# Fitting a minibinder to a DUF4265 protein

A lone tryptophan sits among acidic helix residues at the binding site of the target, a DUF4265 domain-containing protein from an unclassified Massilia.

Target sequence: MEQVKIVFESEEGVENLWATPVADGFVLDNYPFYLKGVNFGDLVAARSLAPGCYAYERTLAKSPHSCYRVFYERMQLARAEALLASLRAIGCAFERSPMEKHELVALHIPDTVSADAAWAILETGLDEGTWQVQEGEDRHPCLQEGQD

Starting minibinder: RRRRRRRNYSVHIFLRIEKDGKIVGYIWLLAEEYDEIDEEEIRELARELREKNKDLIEDLKKQGYKVFFHVLIFYK

This is the structural model for those sequences.
Amino acid sequence: MEQVKIVFESEEGVENLWATPVADGFVLDNYPFYLKGVNFGDLVAARSLAPGCYAYERTLAKSPHSCYRVFYERMQLARAEALLASLRAIGCAFERSPMEKHELVALHIPDTVSADAAWAILETGLDEGTWQVQEGEDRHPCLQEGQD
Amino acid sequence: RRRRRRRNYSVHIFLRIEKDGKIVGYIWLLAEEYDEIDEEEIRELARELREKNKDLIEDLKKQGYKVFFHVLIFYK
């Protein structure tokens, strides 16, 4: 199945995501670095701009996956990679975007991975001063609401 | 929500500059740390910085660059 590009525009910028066409829309197929409100696995509606390129219109169905962003100075690379390896070991995936003095990472937390387990690793990096963390889309159930 | 420890926020506002589909550079407009933030205040600050730098952005576009404006807010 051939993938297409979905263009997302906002007052804060433009980001494109890859998507797979399906009968009733497009399923997003990579991890957002900047966007809010959409995530990997979402079914979206989009209108054609050019062959293989579509403008996002609205989300039709949200996936149950979460995403976060991780941001660190390149001098922290060795420790950040060790923590990222720990995230991968529990079932997360990620895409990396190197910058001049930093690296931005789009972190994918599948619905089958414990959000608390992923957060414990993220918090380790925060506590050590290794990285900074942004919540992108937290779609995992919140256990605090269901516990005394 | 999932945090148990009080943390500062780090705000980064920058231009990502591309030419011929490749990133060629970044221009950092703001890098600040705050004890507390209001996201709407940050968005207003970002709009002001974009406007303050609109001549730079348009000049880069005239030179053939694509310019992307980004606002990132992190826990630190």

That tryptophan is target W119, and the binder's arginine-rich N-terminal loop lies against it. The binder's strands meet target Y34, F71, M99 and the strand from Q132 to Q134, while its first helix reaches target E11 and E12. All structures and binding outcomes here come from computation, not experiment.

Each mutant is made from, and compared with, the template: the best design so far.

## Mutant 1

Q: Does R2→V + Y75→K leave the target bound more firmly than the template does?

A: No, less firmly, by prediction. Binder loop residue R2 lies against target W119, forms a salt bridge with D138, and hydrogen-bonds to W119 and P141. Short, uncharged valine keeps none of this, and binder R5 and R7 also lose salt bridges. In strand 3, K75 preserves the backbone pairing with target V133, so the loop change is the likelier cause.

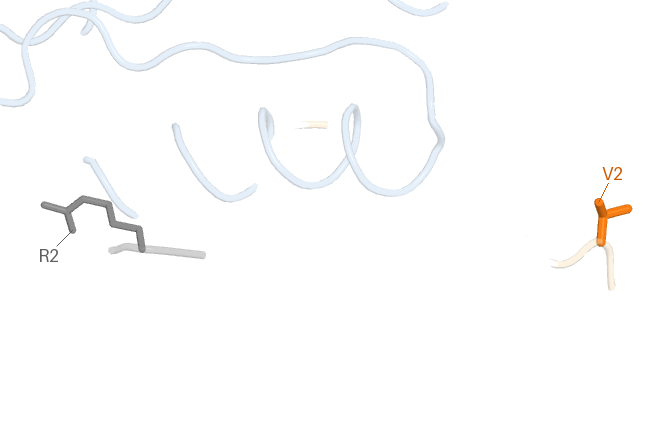
R2→V with the old binder overlaid on the new pose, old side chain gray and new orange; target residues, blue in other close-ups, are too distant to appear. Only one of the repeated predictions is pictured each time, with dashes for its possible hydrogen bonds; the description keeps to bonds found in a majority of the models.

## Mutant 2

Q: Will R1→H + K76→H let the binder engage the target more strongly?

A: No, less strongly in the model. At the binder's ends, H1 trades packing against target C142 for a hydrogen bond and packing with D138, while H76 stays on target Q132 and adds a hydrogen bond. However, binder R5 and R7 lose their respective salt bridges to target D127 and E123, which may outweigh those gains.

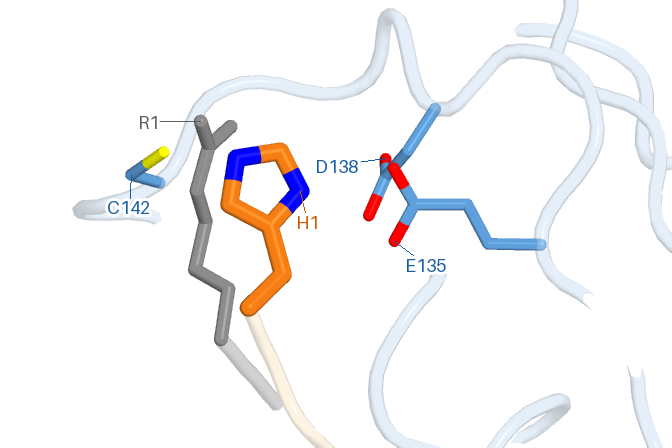
R1→H beside target E135, D138 and C142.

## Mutant 3

Q: Verdict on A46→G + H70→F?

A: Predicted to be beneficial. In binder strand 3, H70 rests only against target Y34, whereas F70 also covers G13 and V14. A nonpolar ring plausibly suits this patch, where glycine allows a close approach. Helix position 46 has no lasting target contact either way, so F70 probably matters more, though the changes are not separated. Both enter the template.

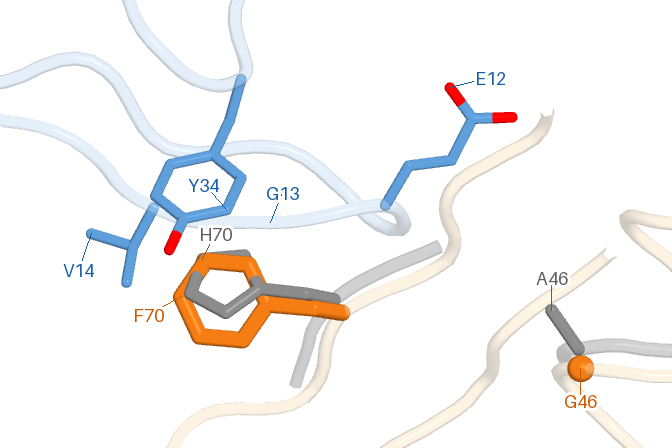
H70→F and A46→G with target E12, G13, V14 and Y34.

## Mutant 4

Q: Which direction does binding move with Y26→S + F70→S?

A: Downward, as modelled. Binder Y26, in strand 2, gives up its packing against target M99, as does its neighbour W28. Binder S70 only grazes target Y34 and leaves G13 and V14. New hydrogen bonds form elsewhere, but apparently cannot replace the surface the aromatic rings cover.

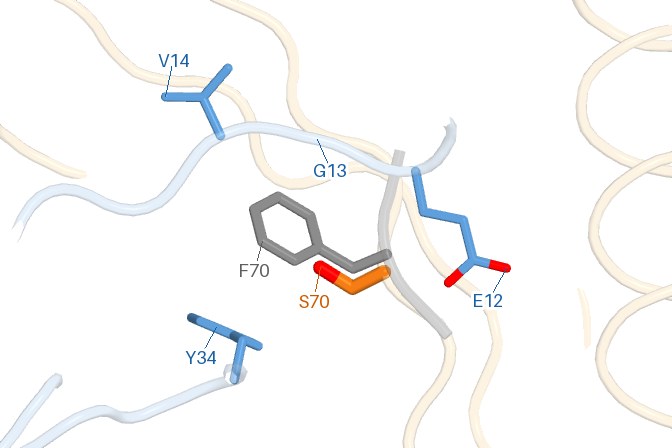
F70→S near target E12, G13, V14 and Y34.

## Mutant 5

Q: How does predicted affinity respond to R4→Y + Y75→V?

A: It holds steady. In the binder's loop, Y4 settles against target W119, which R4 only brushes. Binder V75 retains the backbone pairing with target V133 and adds packing against it and L126. These extra contacts bring no clear benefit, and the template stays.

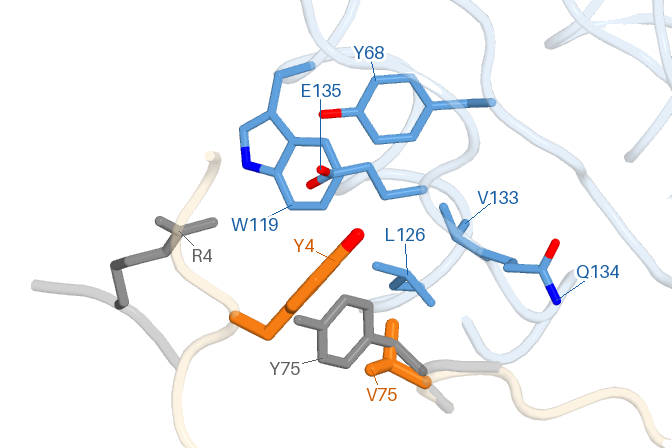
R4→Y and Y75→V with target residues including W119, L126 and V133.

## Mutant 6

Q: Is binding lower or higher after F70→Y + I73→H?

A: Much lower, by prediction. Binder Y70 keeps target G13 and Y34 but exchanges packing against V14 for a hydrogen bond to its backbone. Along strand 3, H73 retains the backbone bond to target Q134, while binder R5 and R7 lose target D127. Burying a hydroxyl may be costly, or histidine may unsettle the strand; the local contacts do not explain so large a drop.

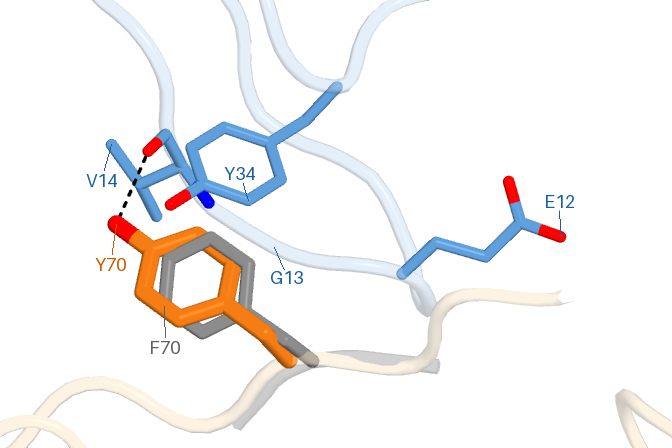
F70→Y beside target E12, G13, V14 and Y34.

## Mutant 7

Q: Is the target held more firmly with R1→H + L72→T?

A: No, about as firmly in the model. Binder R1 has no stable partner in this template, and H1 merely skims target E135 and D138. In strand 3, T72 replaces leucine's packing against target Y34 with a hydrogen bond to Q134. Binder F14 picks up Y34, perhaps compensating.

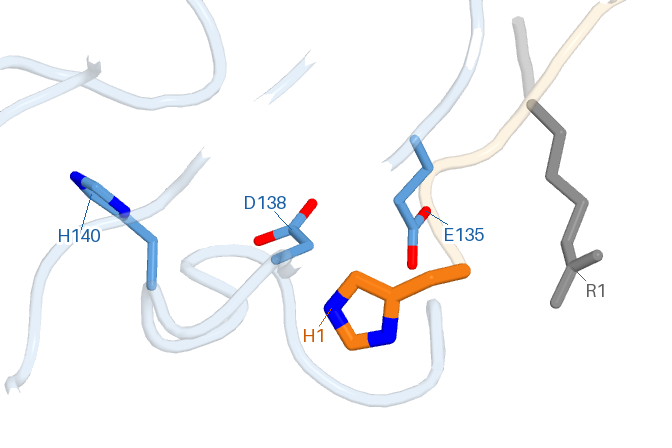
R1→H near target E135, D138 and H140, with the old binder overlaid on the new pose.

## Mutant 8

Q: Will R7→K + F74→L strengthen the binder's grip?

A: No, the predicted grip weakens. Binder loop residue R7 pairs with target E123 and D127 and lies against L126; lysine keeps the charge but loses these contacts. In strand 3, L74 still meets target F71, Q132 and V133, but lacks phenylalanine's reach to L104 and Q134. Either loss could be responsible.

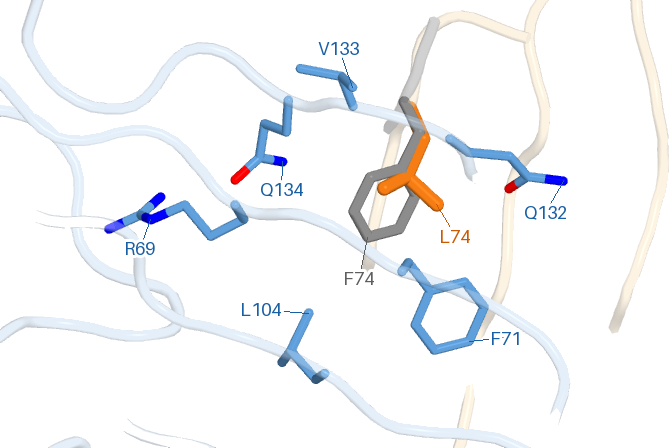
F74→L among target R69, F71, L104, Q132, V133 and Q134.

## Mutant 9

Q: Verdict on R43→H + F68→Q?

A: Predicted to be neutral. On the binder's helix, H43 swaps a salt bridge with target E12 for a hydrogen bond. In strand 3, Q68 keeps target V14, hydrogen-bonds to its backbone and adds G13, while binder F69 gains backbone pairing with target E12. Gains and losses may cancel, and neither change is kept.

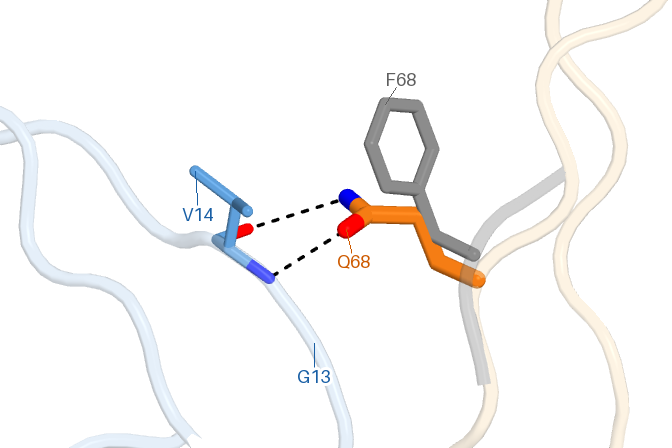
F68→Q beside target G13 and V14.

## Mutant 10

Q: Which way does binding move with R7→L + R47→F?

A: Downward, as computed. Binder L7 loses arginine's contacts with target E123, L126 and D127. On the binder's helix, F47 forfeits a salt bridge with target E11 and scarcely reaches E12. Both changes offer nonpolar side chains to acidic surfaces, a likely mismatch.

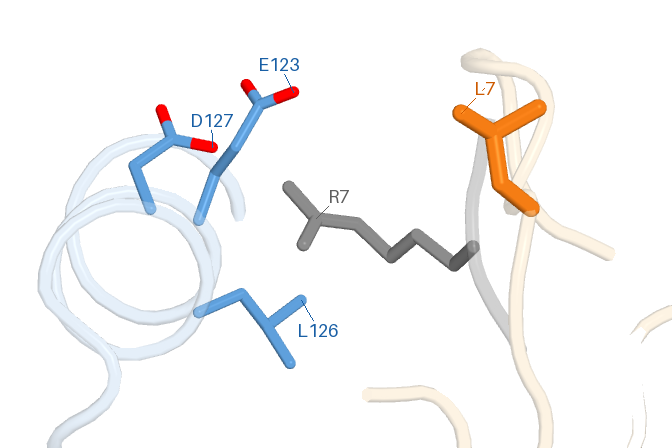
R7→L with target E123, L126 and D127.

## Mutant 11

Q: What happens to predicted affinity with H12→Y + L72→M?

A: It rises. In binder strand 1, Y12 keeps histidine's contact with target F71 and extends to Q132, packing and hydrogen-bonding there. Flexible M72 spans target Y34 and F71, where leucine meets only Y34. Binder W28 leaves target F71, but it and the Y26 backbone gain hydrogen bonds to target E100. The longer side chains may fill the interface better, though neither can be credited alone. Both enter the template.

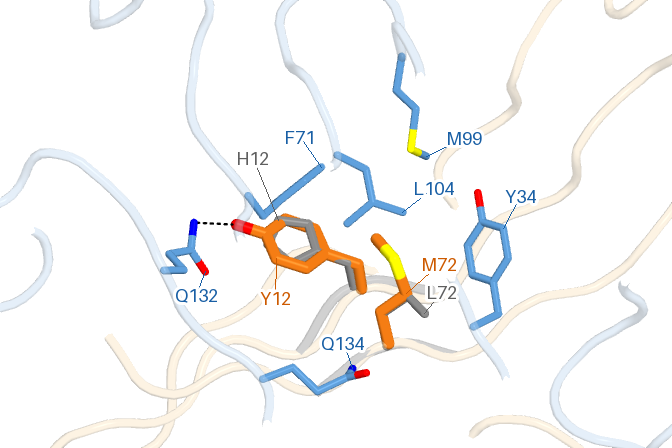
H12→Y and L72→M with target residues including Y34, F71 and Q132.

## Mutant 12

Q: Is binding lower or higher after Y26→F + F70→H?

A: Lower in the model. Binder F26 still lies against target M99 and E100 but loses its backbone hydrogen bond to E100. Binder H70 retains target Y34 and releases G13 and V14. This undoes the packing gained in mutant 3, a plausible cause of the decline.

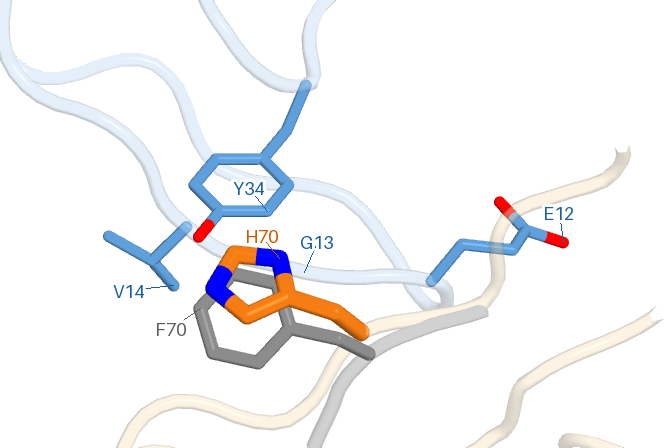
F70→H beside target E12, G13, V14 and Y34.

## Mutant 13

Q: Does W28→F + F70→H hold the target more firmly than the template does?

A: No, less firmly, by prediction. In binder strand 2, F28 keeps target M99 but lacks the indole NH that can donate a hydrogen bond to E100. Binder Y26 also loses its bond to E100, and H70 again misses target G13 and V14. Both changes may contribute.

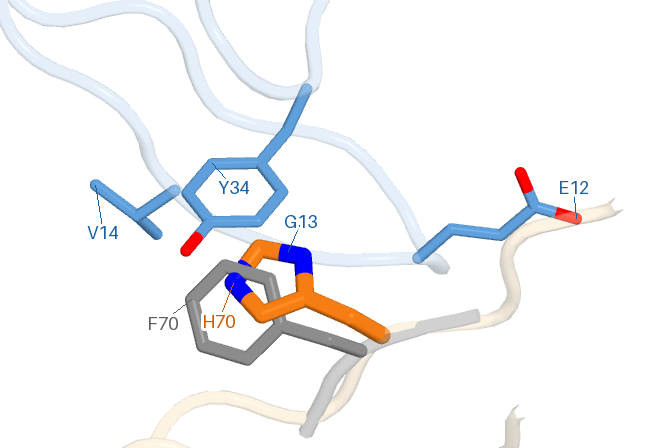
F70→H with target E12, G13, V14 and Y34.

## Mutant 14

Q: Will V71→K + F74→S let the binder engage more strongly?

A: No, predicted binding is far weaker. In the template's strand 3, V71 pairs backbones with target E12, and F74 nestles among target F71, L104 and Q132 to Q134. The mutant cannot be placed reliably, so its contacts are unknown. Serine probably leaves that pocket empty, and lysine may disturb the strand.

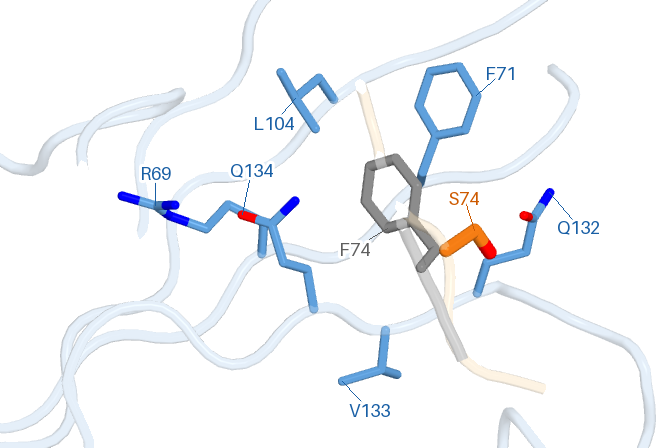
F74→S overlaid on the earlier design's pose, with target R69, F71, L104 and Q132 to Q134.

## Mutant 15

Q: Verdict on R3→I + Y26→F?

A: Neutral, as modelled. Binder loop position 3 moves from target D148 to W119, while binder R4 loses target W119 and Y68. Binder F26 preserves tyrosine's packing against target M99 and E100, along with the backbone bond. The hydroxyl therefore looks dispensable, which points toward H70 as the trouble in mutant 12. The template stays.

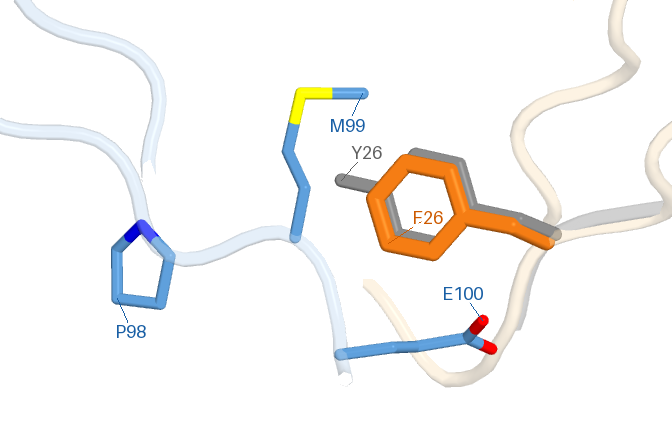
Y26→F beside target P98, M99 and E100.

## Mutant 16

Q: Which direction does binding move with F69→M + F70→H?

A: Downward, by prediction. Binder strand position 69 only brushes the target around E12 and G13 with either side chain. Binder H70 once more gives up target G13 and V14, and binder M72 slips off target F71. Every return to H70 fares worse despite retaining G46, supporting F70 as the useful change in mutant 3.

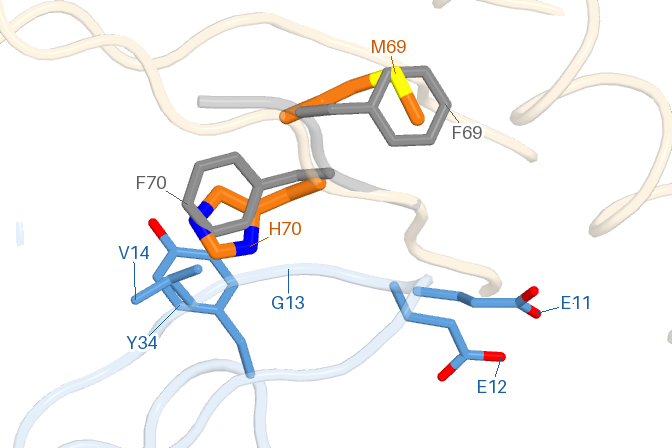
F69→M and F70→H with target E11, E12, G13, V14 and Y34.

## Mutant 17

Q: How does predicted affinity respond to Y26→F + W28→F?

A: It falls. Both binder positions lose target E100; F26 keeps M99, but F28 hardly reaches it. Binder F70 also loses target V14, and binder M72 loses target F71. Since F26 is tolerated in mutant 15, removing tryptophan is the likelier cause, although the changes may interact.

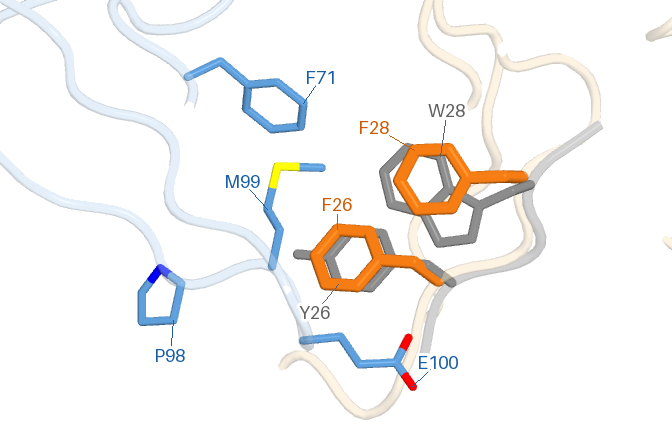
Y26→F and W28→F near target F71, P98, M99 and E100.

## What this target wants

The best design is mutant 11, carrying H12→Y + A46→G + H70→F + L72→M. Its predicted binding is far better than the starting design's, and its interface is modelled with confidence.

Final sequence: RRRRRRRNYSVYIFLRIEKDGKIVGYIWLLAEEYDEIDEEEIRELGRELREKNKDLIEDLKKQGYKVFFFVMIFYK

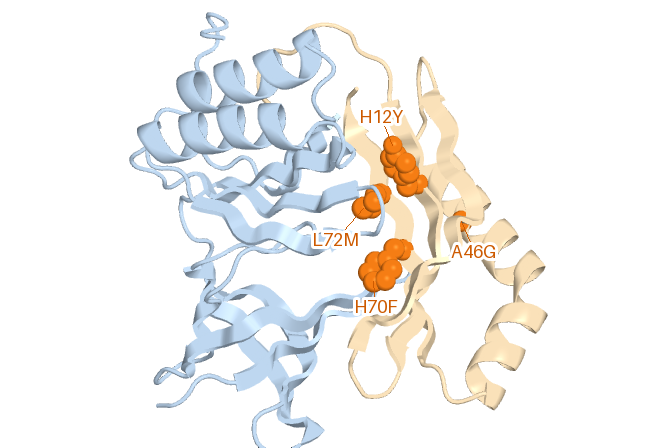
The final complex, target pale blue and binder pale orange, with side chains that differ from the start as orange spheres.

The predictions favor a binder strand 3 that bonds through its backbone to target E12, V133 and Q134 while presenting large nonpolar side chains. Binder F70, over target G13, V14 and Y34, has the best support, and binder F74 fills the pocket by target F71 and L104. Binder Y12 and M72 are favored as a pair around target F71. Beside target M99 and E100, the binder does best with tryptophan at 28 and an aromatic ring at 26.

Around this core, the predictions favor binder arginines facing target acids: R2 at D116 and D138, R5 and R7 at E123 and D127, and possibly R47 at E11. Binder positions 1, 3, 4, 43 and 68 appear more forgiving.

Because the changes come in pairs, individual blame remains an inference. Still, the predictions argue against histidine, serine or tyrosine at binder position 70, smaller side chains at 28 or 74, and giving up arginine at 2 or 7.